# Reshaping a nanobody against a thioredoxin family protein

A phenylalanine in a surface loop is the landmark of this site on a thioredoxin family protein from Bacillota. All structures and binding outcomes here are computed, and none has been tested by experiment.

Target sequence: MNIIDSNEVVKKLINNNKMVLVYFGSKTCGVCSAMKPKVEEVLKIYPKIRSIQVDVEKSMQVSATYDIFTIPAILVFIEGKETIREARYISMQDIERKISRYYDLIFE

Starting nanobody: QWQLVESGGGLVQAGGSLRLSCTASGFFYHVNLMGWYRQTAGNEREWVALISLEDSISYADSVKGRFTISRDNAKNTVYLQMNSLKPEDTAVYYCTALGRNMSGDGEMMYWGQGTPVTVSS

Here is the predicted structure of the unmutated complex.
Amino acid sequence: MNIIDSNEVVKKLINNNKMVLVYFGSKTCGVCSAMKPKVEEVLKIYPKIRSIQVDVEKSMQVSATYDIFTIPAILVFIEGKETIREARYISMQDIERKISRYYDLIFE
Amino acid sequence: QWQLVESGGGLVQAGGSLRLSCTASGFFYHVNLMGWYRQTAGNEREWVALISLEDSISYADSVKGRFTISRDNAKNTVYLQMNSLKPEDTAVYYCTALGRNMSGDGEMMYWGQGTPVTVSS
Repeated sequence: MNIIDSNEVVKKLINNNKMVLVYFGSKTCGVCSAMKPKVEEVLKIYPKIRSIQVDVEKSMQVSATYDIFTIPAILVFIEGKETIREARYISMQDIERKISRYYDLIFE
Repeated sequence: QWQLVESGGGLVQAGGSLRLSCTASGFFYHVNLMGWYRQTAGNEREWVALISLEDSISYADSVKGRFTISRDNAKNTVYLQMNSLKPEDTAVYYCTALGRNMSGDGEMMYWGQGTPVTVSS
């Protein structure tokens, strides 16, 4: 996942792609480091999803704009609209189930 | 145990200035992000200014050019200098810092008690 540090770039990606996943974390967050590989494994199954990561300590305006108050956090946008927001009790099984359903609807 | 303590709020005339401060007490080793949000009655908190330990600074568009955030790492204190204040800046201002979640599930933003700012016309 490419690291993005600009609100303009994030907004452009969200609006110009059918399905976008944004992962929020930081380098000093151990849980974030453990979860990121699990998200990347899910993304291999869904290659049409555009994915990016945001470091909340380096790109503070991005996390503030999208109301990220806990990390790790995962946002998924469908045709420009925030549709999935997972934080606190993140279940990769639940996220993948939701992603799979939207992916089939959007790309079938 | 740690907490955030704000000060410096109050009543000021439009065009005036205020300086808010917030001190983190307790253990905040590696507090890499601090800053300020504000909340008007009936609305959600909105971002004002954030600063990282590496001196990255971000401002909301509505305050850019008028507000300045800075920090004193020796005192674990963040400051917000608010100049050219407008009636729409009236809000409760909350200090925030990113810290470890006590449940161990990552990190979360912690909040001060809030300090009221009233800008009269």

That phenylalanine, target F69, meets binder Y37, M109 and W111. Binder L33, L50 and S52 gather around target M60, while the CDR3 backbone hydrogen-bonds to the backbone of target F69 and I71. Each round makes replacements in the baseline, the best nanobody so far, and "position" always refers to the binder.

## Round 1: L to V at position 98, D to S at position 105

In CDR3, L98 grazes target V56, E57 and I71, and D105 skims target V31, I71, P72, R88 and Y89. The variant ranks far lower and is dropped. It yields no reliable binding pose, so neither replacement can be singled out.

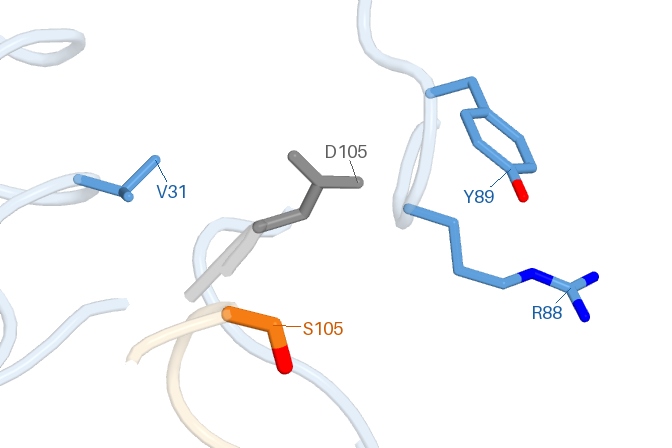
D to S at position 105, overlaid on the earlier pose, with the old side chain gray, the new one orange, and target V31, R88 and Y89 blue. These views use one predicted model apiece and draw its polar contacts as dashes; the text follows the consensus of the predictions, so the two can differ.

## Round 2: G to T at position 104

G104 in CDR3 only brushes target V31. With threonine, predicted affinity is far lower, and glycine stays. The model cannot place this variant confidently; perhaps the loop needs a backbone shape that glycine adopts easily.

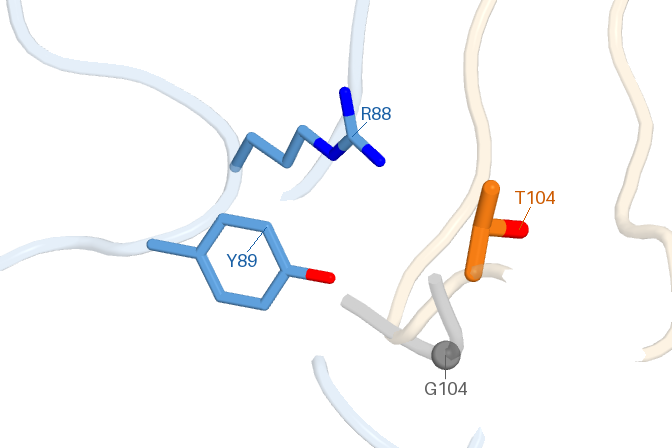
G to T at position 104, with target R88 and Y89.

## Round 3: E to I at position 107

E107 in CDR3 lies against target C29 and I71, shares a backbone hydrogen bond with the latter, and sits near the like-charged target E57. The variant is predicted to bind far more weakly and is discarded. No dependable pose emerges. Isoleucine removes the charge but branches at the beta carbon, next to the backbone, where room may be scarce.

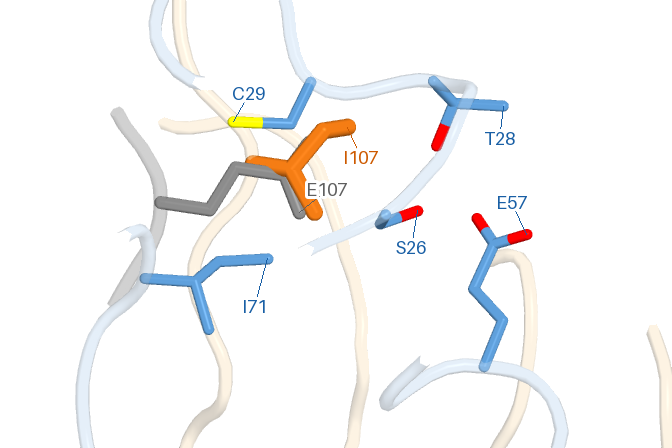
E to I at position 107, with target S26, T28, C29, E57 and I71.

## Round 4: G to F at position 106

G106 in CDR3 makes faint contact with target C29, V31, I71 and P72. Phenylalanine ranks about the same, leaving the baseline unchanged. It rests against target T70, R88 and Y89, showing that added contact need not raise predicted affinity.

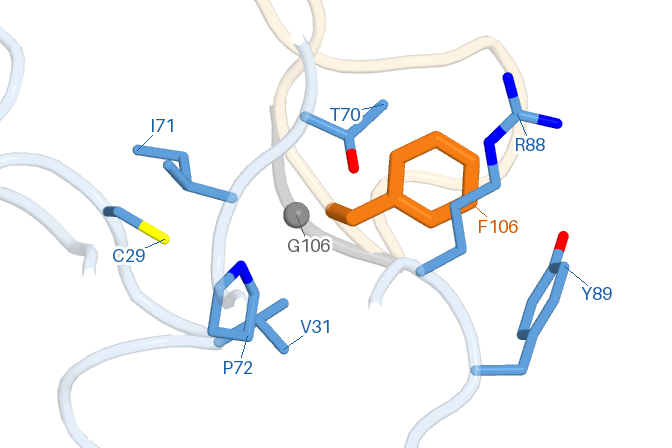
G to F at position 106, with target C29, V31, T70, I71, P72, R88 and Y89.

## Round 5: L to M at position 98

Binder L98 only just reaches target V56, E57 and I71. Methionine is predicted to bind more tightly and enters the baseline. It settles against target I71, probably because a longer, flexible side chain can reach this hydrophobic surface.

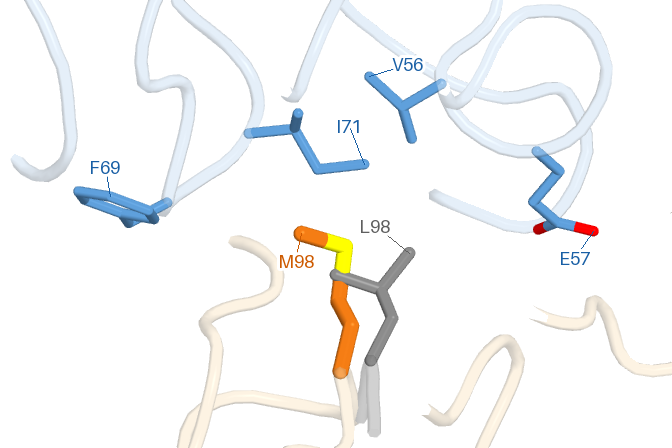
L to M at position 98, with target V56, E57, F69 and I71.

## Round 6: I to L at position 57

Binder I57, in CDR2, lightly contacts target M60. Predicted affinity is essentially unchanged, so isoleucine remains. Leucine, an isomer, makes the same marginal contact and seems to offer the target nothing new.

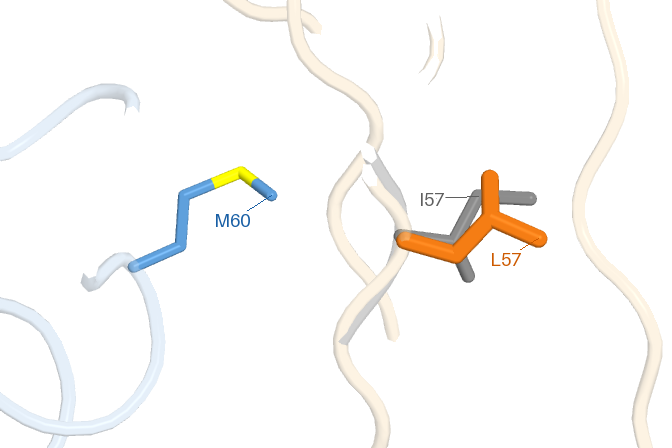
I to L at position 57, with target M60.

## Round 7: E to P at position 107

Binder E107 contacts target C29 and I71 and bonds to the I71 backbone. Proline ranks lower and is not kept. Those contacts survive, a backbone hydrogen bond to target T70 appears, and binder M98 reaches target F69. The contacts do not explain the drop, though the ring may constrain the loop unfavorably.

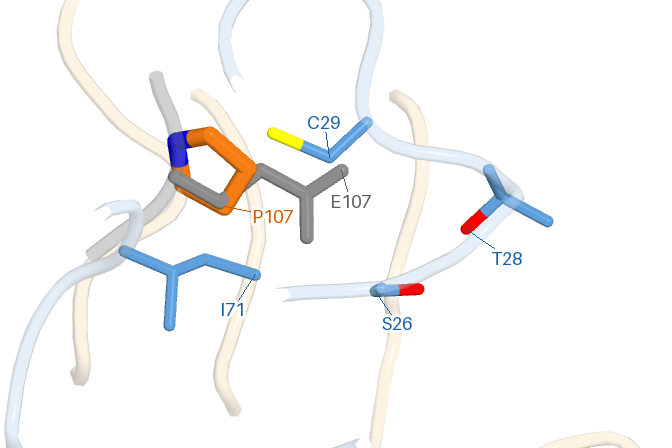
E to P at position 107, with target S26, T28, C29 and I71.

## Round 8: I to A at position 57, D to G at position 105

Binder I57 grazes target M60, while D105 now leans on target Y89. Together the replacements are expected to enhance affinity, and both carry forward. A57 still grazes target M60, G105 merely brushes target V31, and binder S52 loses its packing with M60. Contacts alone cannot account for the gain; glycine might relax CDR3, but either replacement could be responsible.

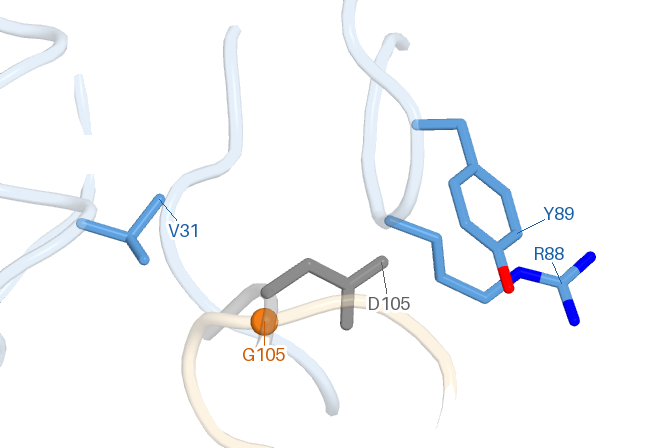
D to G at position 105, with target V31, R88 and Y89.

## Round 9: I to L at position 51, S to D at position 58

In CDR2, I51 skims target M60 and S58 sits against it. This pair is predicted to bind worse and is set aside. L51 stays peripheral and D58 only grazes target M60 and Q61, although binder S52 regains M60. A charge beside methionine may be costly, but its effect is not isolated.

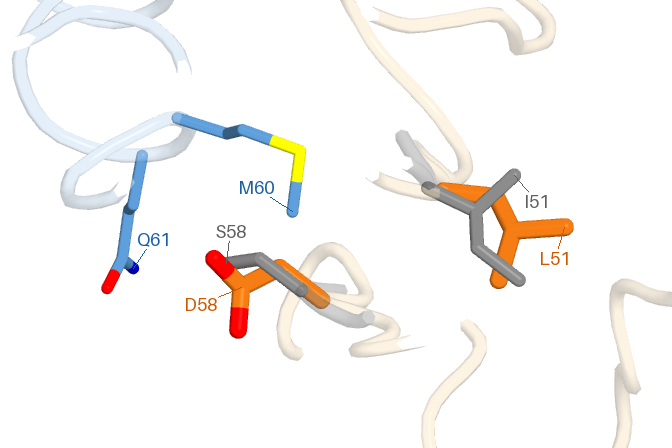
S to D at position 58 and I to L at position 51, with target M60 and Q61.

## Round 10: S to A at position 58

Binder S58 presents a small polar side chain to target M60. Predicted affinity is higher with alanine, which joins the baseline. A58 keeps the contact without the hydroxyl, which plausibly suits the nonpolar methionine better.

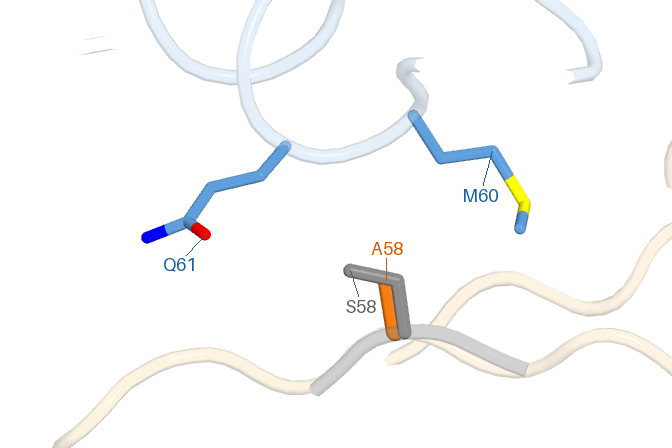
S to A at position 58, with target M60 and Q61.

## Round 11: E to T at position 107

Binder E107 still spans target C29 and I71. Threonine is expected to reduce affinity, so glutamate stays. T107 retains the packing and backbone bond with target I71 but loses C29. It is shorter than glutamate and, like isoleucine, beta-branched, which may fit poorly here.

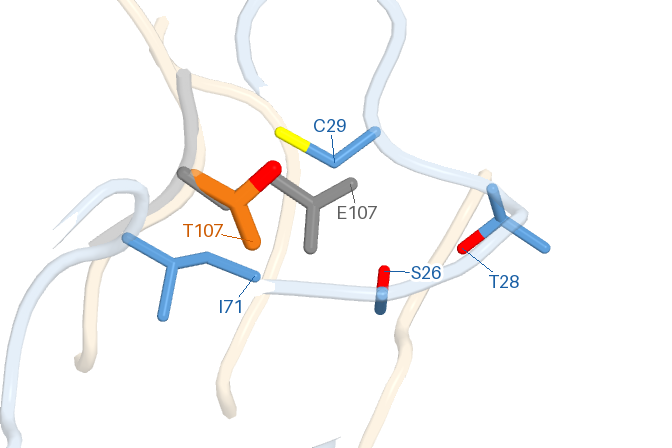
E to T at position 107, with target S26, T28, C29 and I71.

## Round 12: M to W at position 109

M109 in CDR3 engages target F69 through packing and a backbone hydrogen bond. Tryptophan ranks far lower, and the baseline holds. Both interactions persist, and binder M98 gains target V56 and E57, so lost contact is no explanation. The bulky ring may strain the fit around F69.

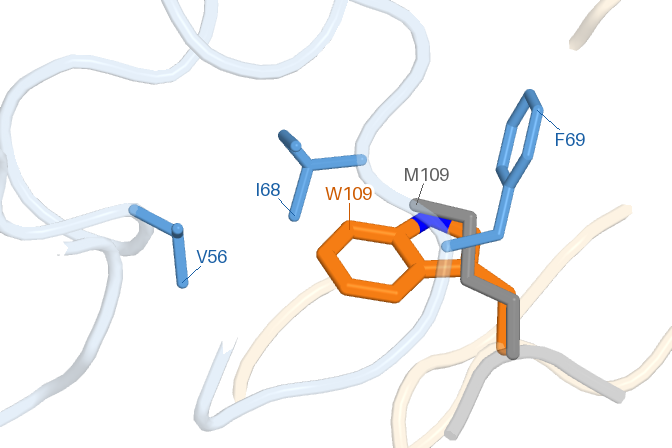
M to W at position 109, with target V56, I68 and F69.

## Round 13: M to F at position 98, E to I at position 107

Binder M98 and E107 both touch target I71, and E107 also meets target C29. Predicted affinity is much lower, and neither replacement is kept. F98 trades target I71 for V56 and F69. I107 keeps glutamate's contacts and adds a backbone bond to target T70. Elsewhere, binder M108 gains target R88 and binder L33 loses target V56. Round 3 makes isoleucine a suspect without clearing phenylalanine.

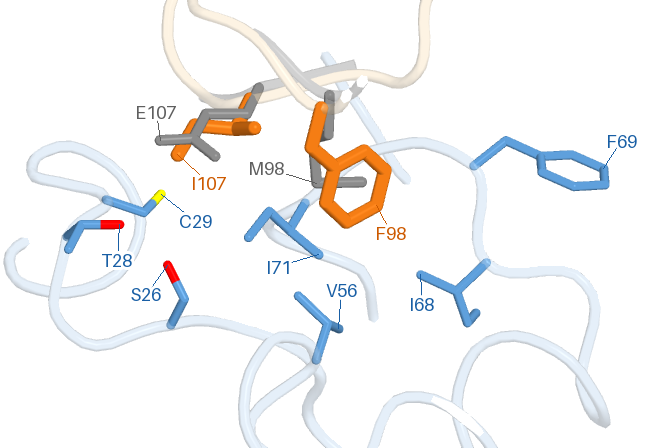
E to I at position 107 and M to F at position 98, with target S26, T28, C29, V56, I68, F69 and I71.

## Round 14: S to N at position 52, N to D at position 101

S52 in CDR2 touches target M60 in this comparison, while N101 in CDR3 has no stable target partner. The pair is predicted to bind better and becomes the baseline. N52 keeps M60 and hydrogen-bonds to the backbone of target E57, and D101 forms a salt bridge with target R88. Binder L33 loses target V56 and E57. The new polar links probably outweigh that loss, though their separate shares are unknown.

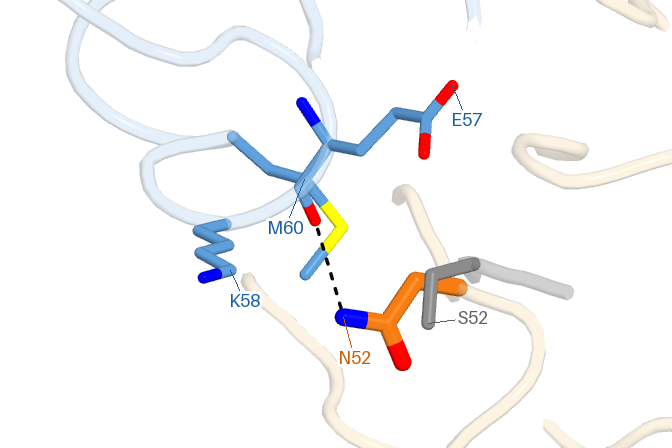
S to N at position 52, with target E57, K58 and M60.

## Round 15: E to L at position 107

Binder E107 holds target C29 and I71, close to the negative target E57. Leucine ranks about level and is not adopted. It preserves the packing and backbone bond without the charge, while binder M98 gains target V56 and binder A58 loses target M60. Leucine branches farther from the backbone than isoleucine, which may be why it is tolerated.

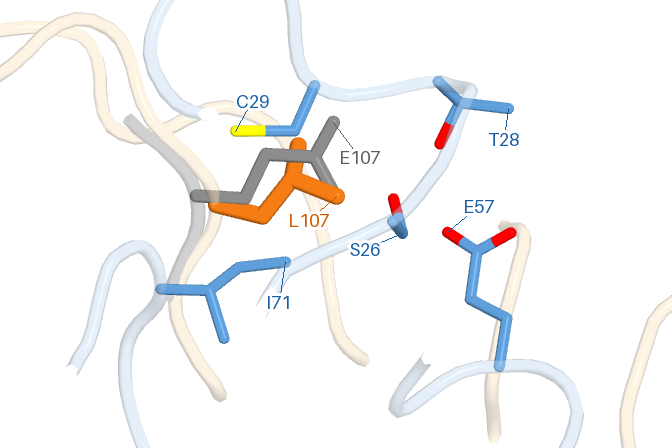
E to L at position 107, with target S26, T28, C29, E57 and I71.

## Round 16: L to I at position 33, E to L at position 107

L33 in CDR1 rests on target M60, and E107 on target C29 and I71. Predicted affinity hardly moves, so the baseline stands. I33 touches target V56 and E57 as well as M60, and L107 keeps the packing and backbone bond. Given round 15, the extra CDR1 contacts appear to add little.

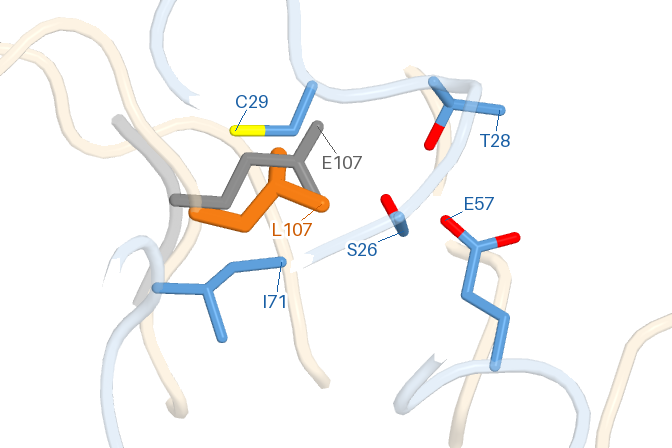
E to L at position 107, shown with target S26, T28, C29, E57 and I71.

## Round 17: M to Y at position 108, M to Y at position 109

In CDR3, M108 lies against target T70, and M109 against target F69. The variant is predicted to bind more weakly, and both methionines stay. The tyrosines keep those contacts and the backbone bond to F69, while binder M98 gains target V56. The contacts leave the decline unexplained, although round 12 also suggests that large rings fit poorly at position 109.

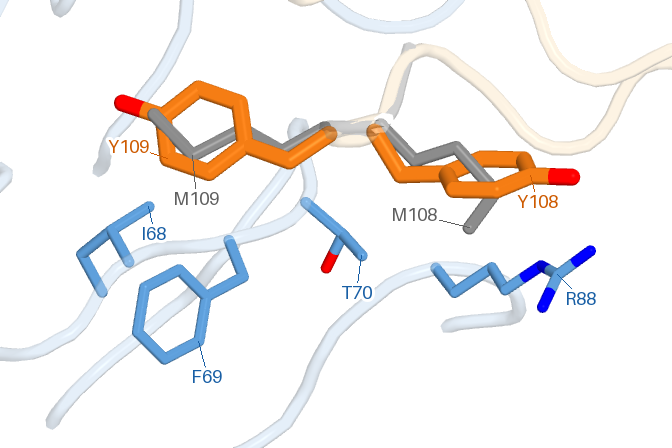
M to Y at positions 108 and 109, with target I68, F69, T70 and R88.

## The final design

The best design comes from round 14 and ranks far higher than the start, with a confidently predicted interface. Its new residues are N52, A57, A58, M98, D101 and G105.

Final nanobody: QWQLVESGGGLVQAGGSLRLSCTASGFFYHVNLMGWYRQTAGNEREWVALINLEDSAAYADSVKGRFTISRDNAKNTVYLQMNSLKPEDTAVYYCTAMGRDMSGGGEMMYWGQGTPVTVSS

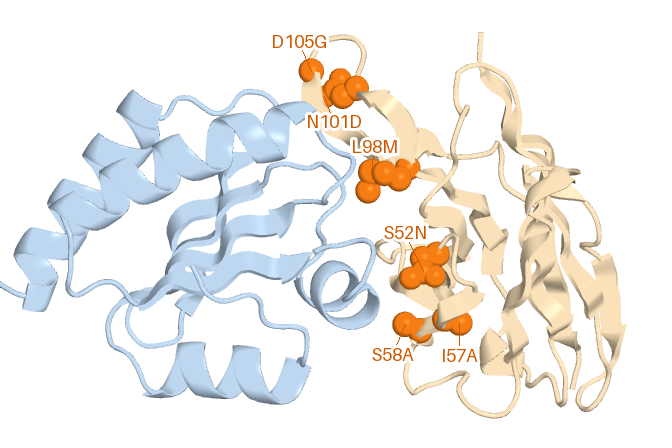
The final complex, with the target pale blue, the binder pale orange, and side chains that differ from the start as orange spheres.

## What this target wants from a binder

The predictions favor hydrophobic cover for target F69, from binder Y37, M109 and W111, and for target M60, from binder L33, L50 and a small nonpolar A58. Binder W47 covers target Q61 and A64. A flexible methionine at position 98 reaches target I71, while positions 107 and 109 pair with the target backbone.

Around this core, the favored design places polar partners: binder N32 bonds to target T28 and E57, binder N52 to the E57 backbone, acidic binder D101 to target R88, and binder S103 to target R88 and Y89. Small residues at positions 57 and 105 are favored as a pair.

The predictions also favor keeping glycine at position 104 and either glutamate or leucine at 107. They argue against beta-branched residues or proline at 107, bulky aromatics at 109 and, less certainly, a negative charge at 58. Extra contacts alone do not reliably raise predicted affinity.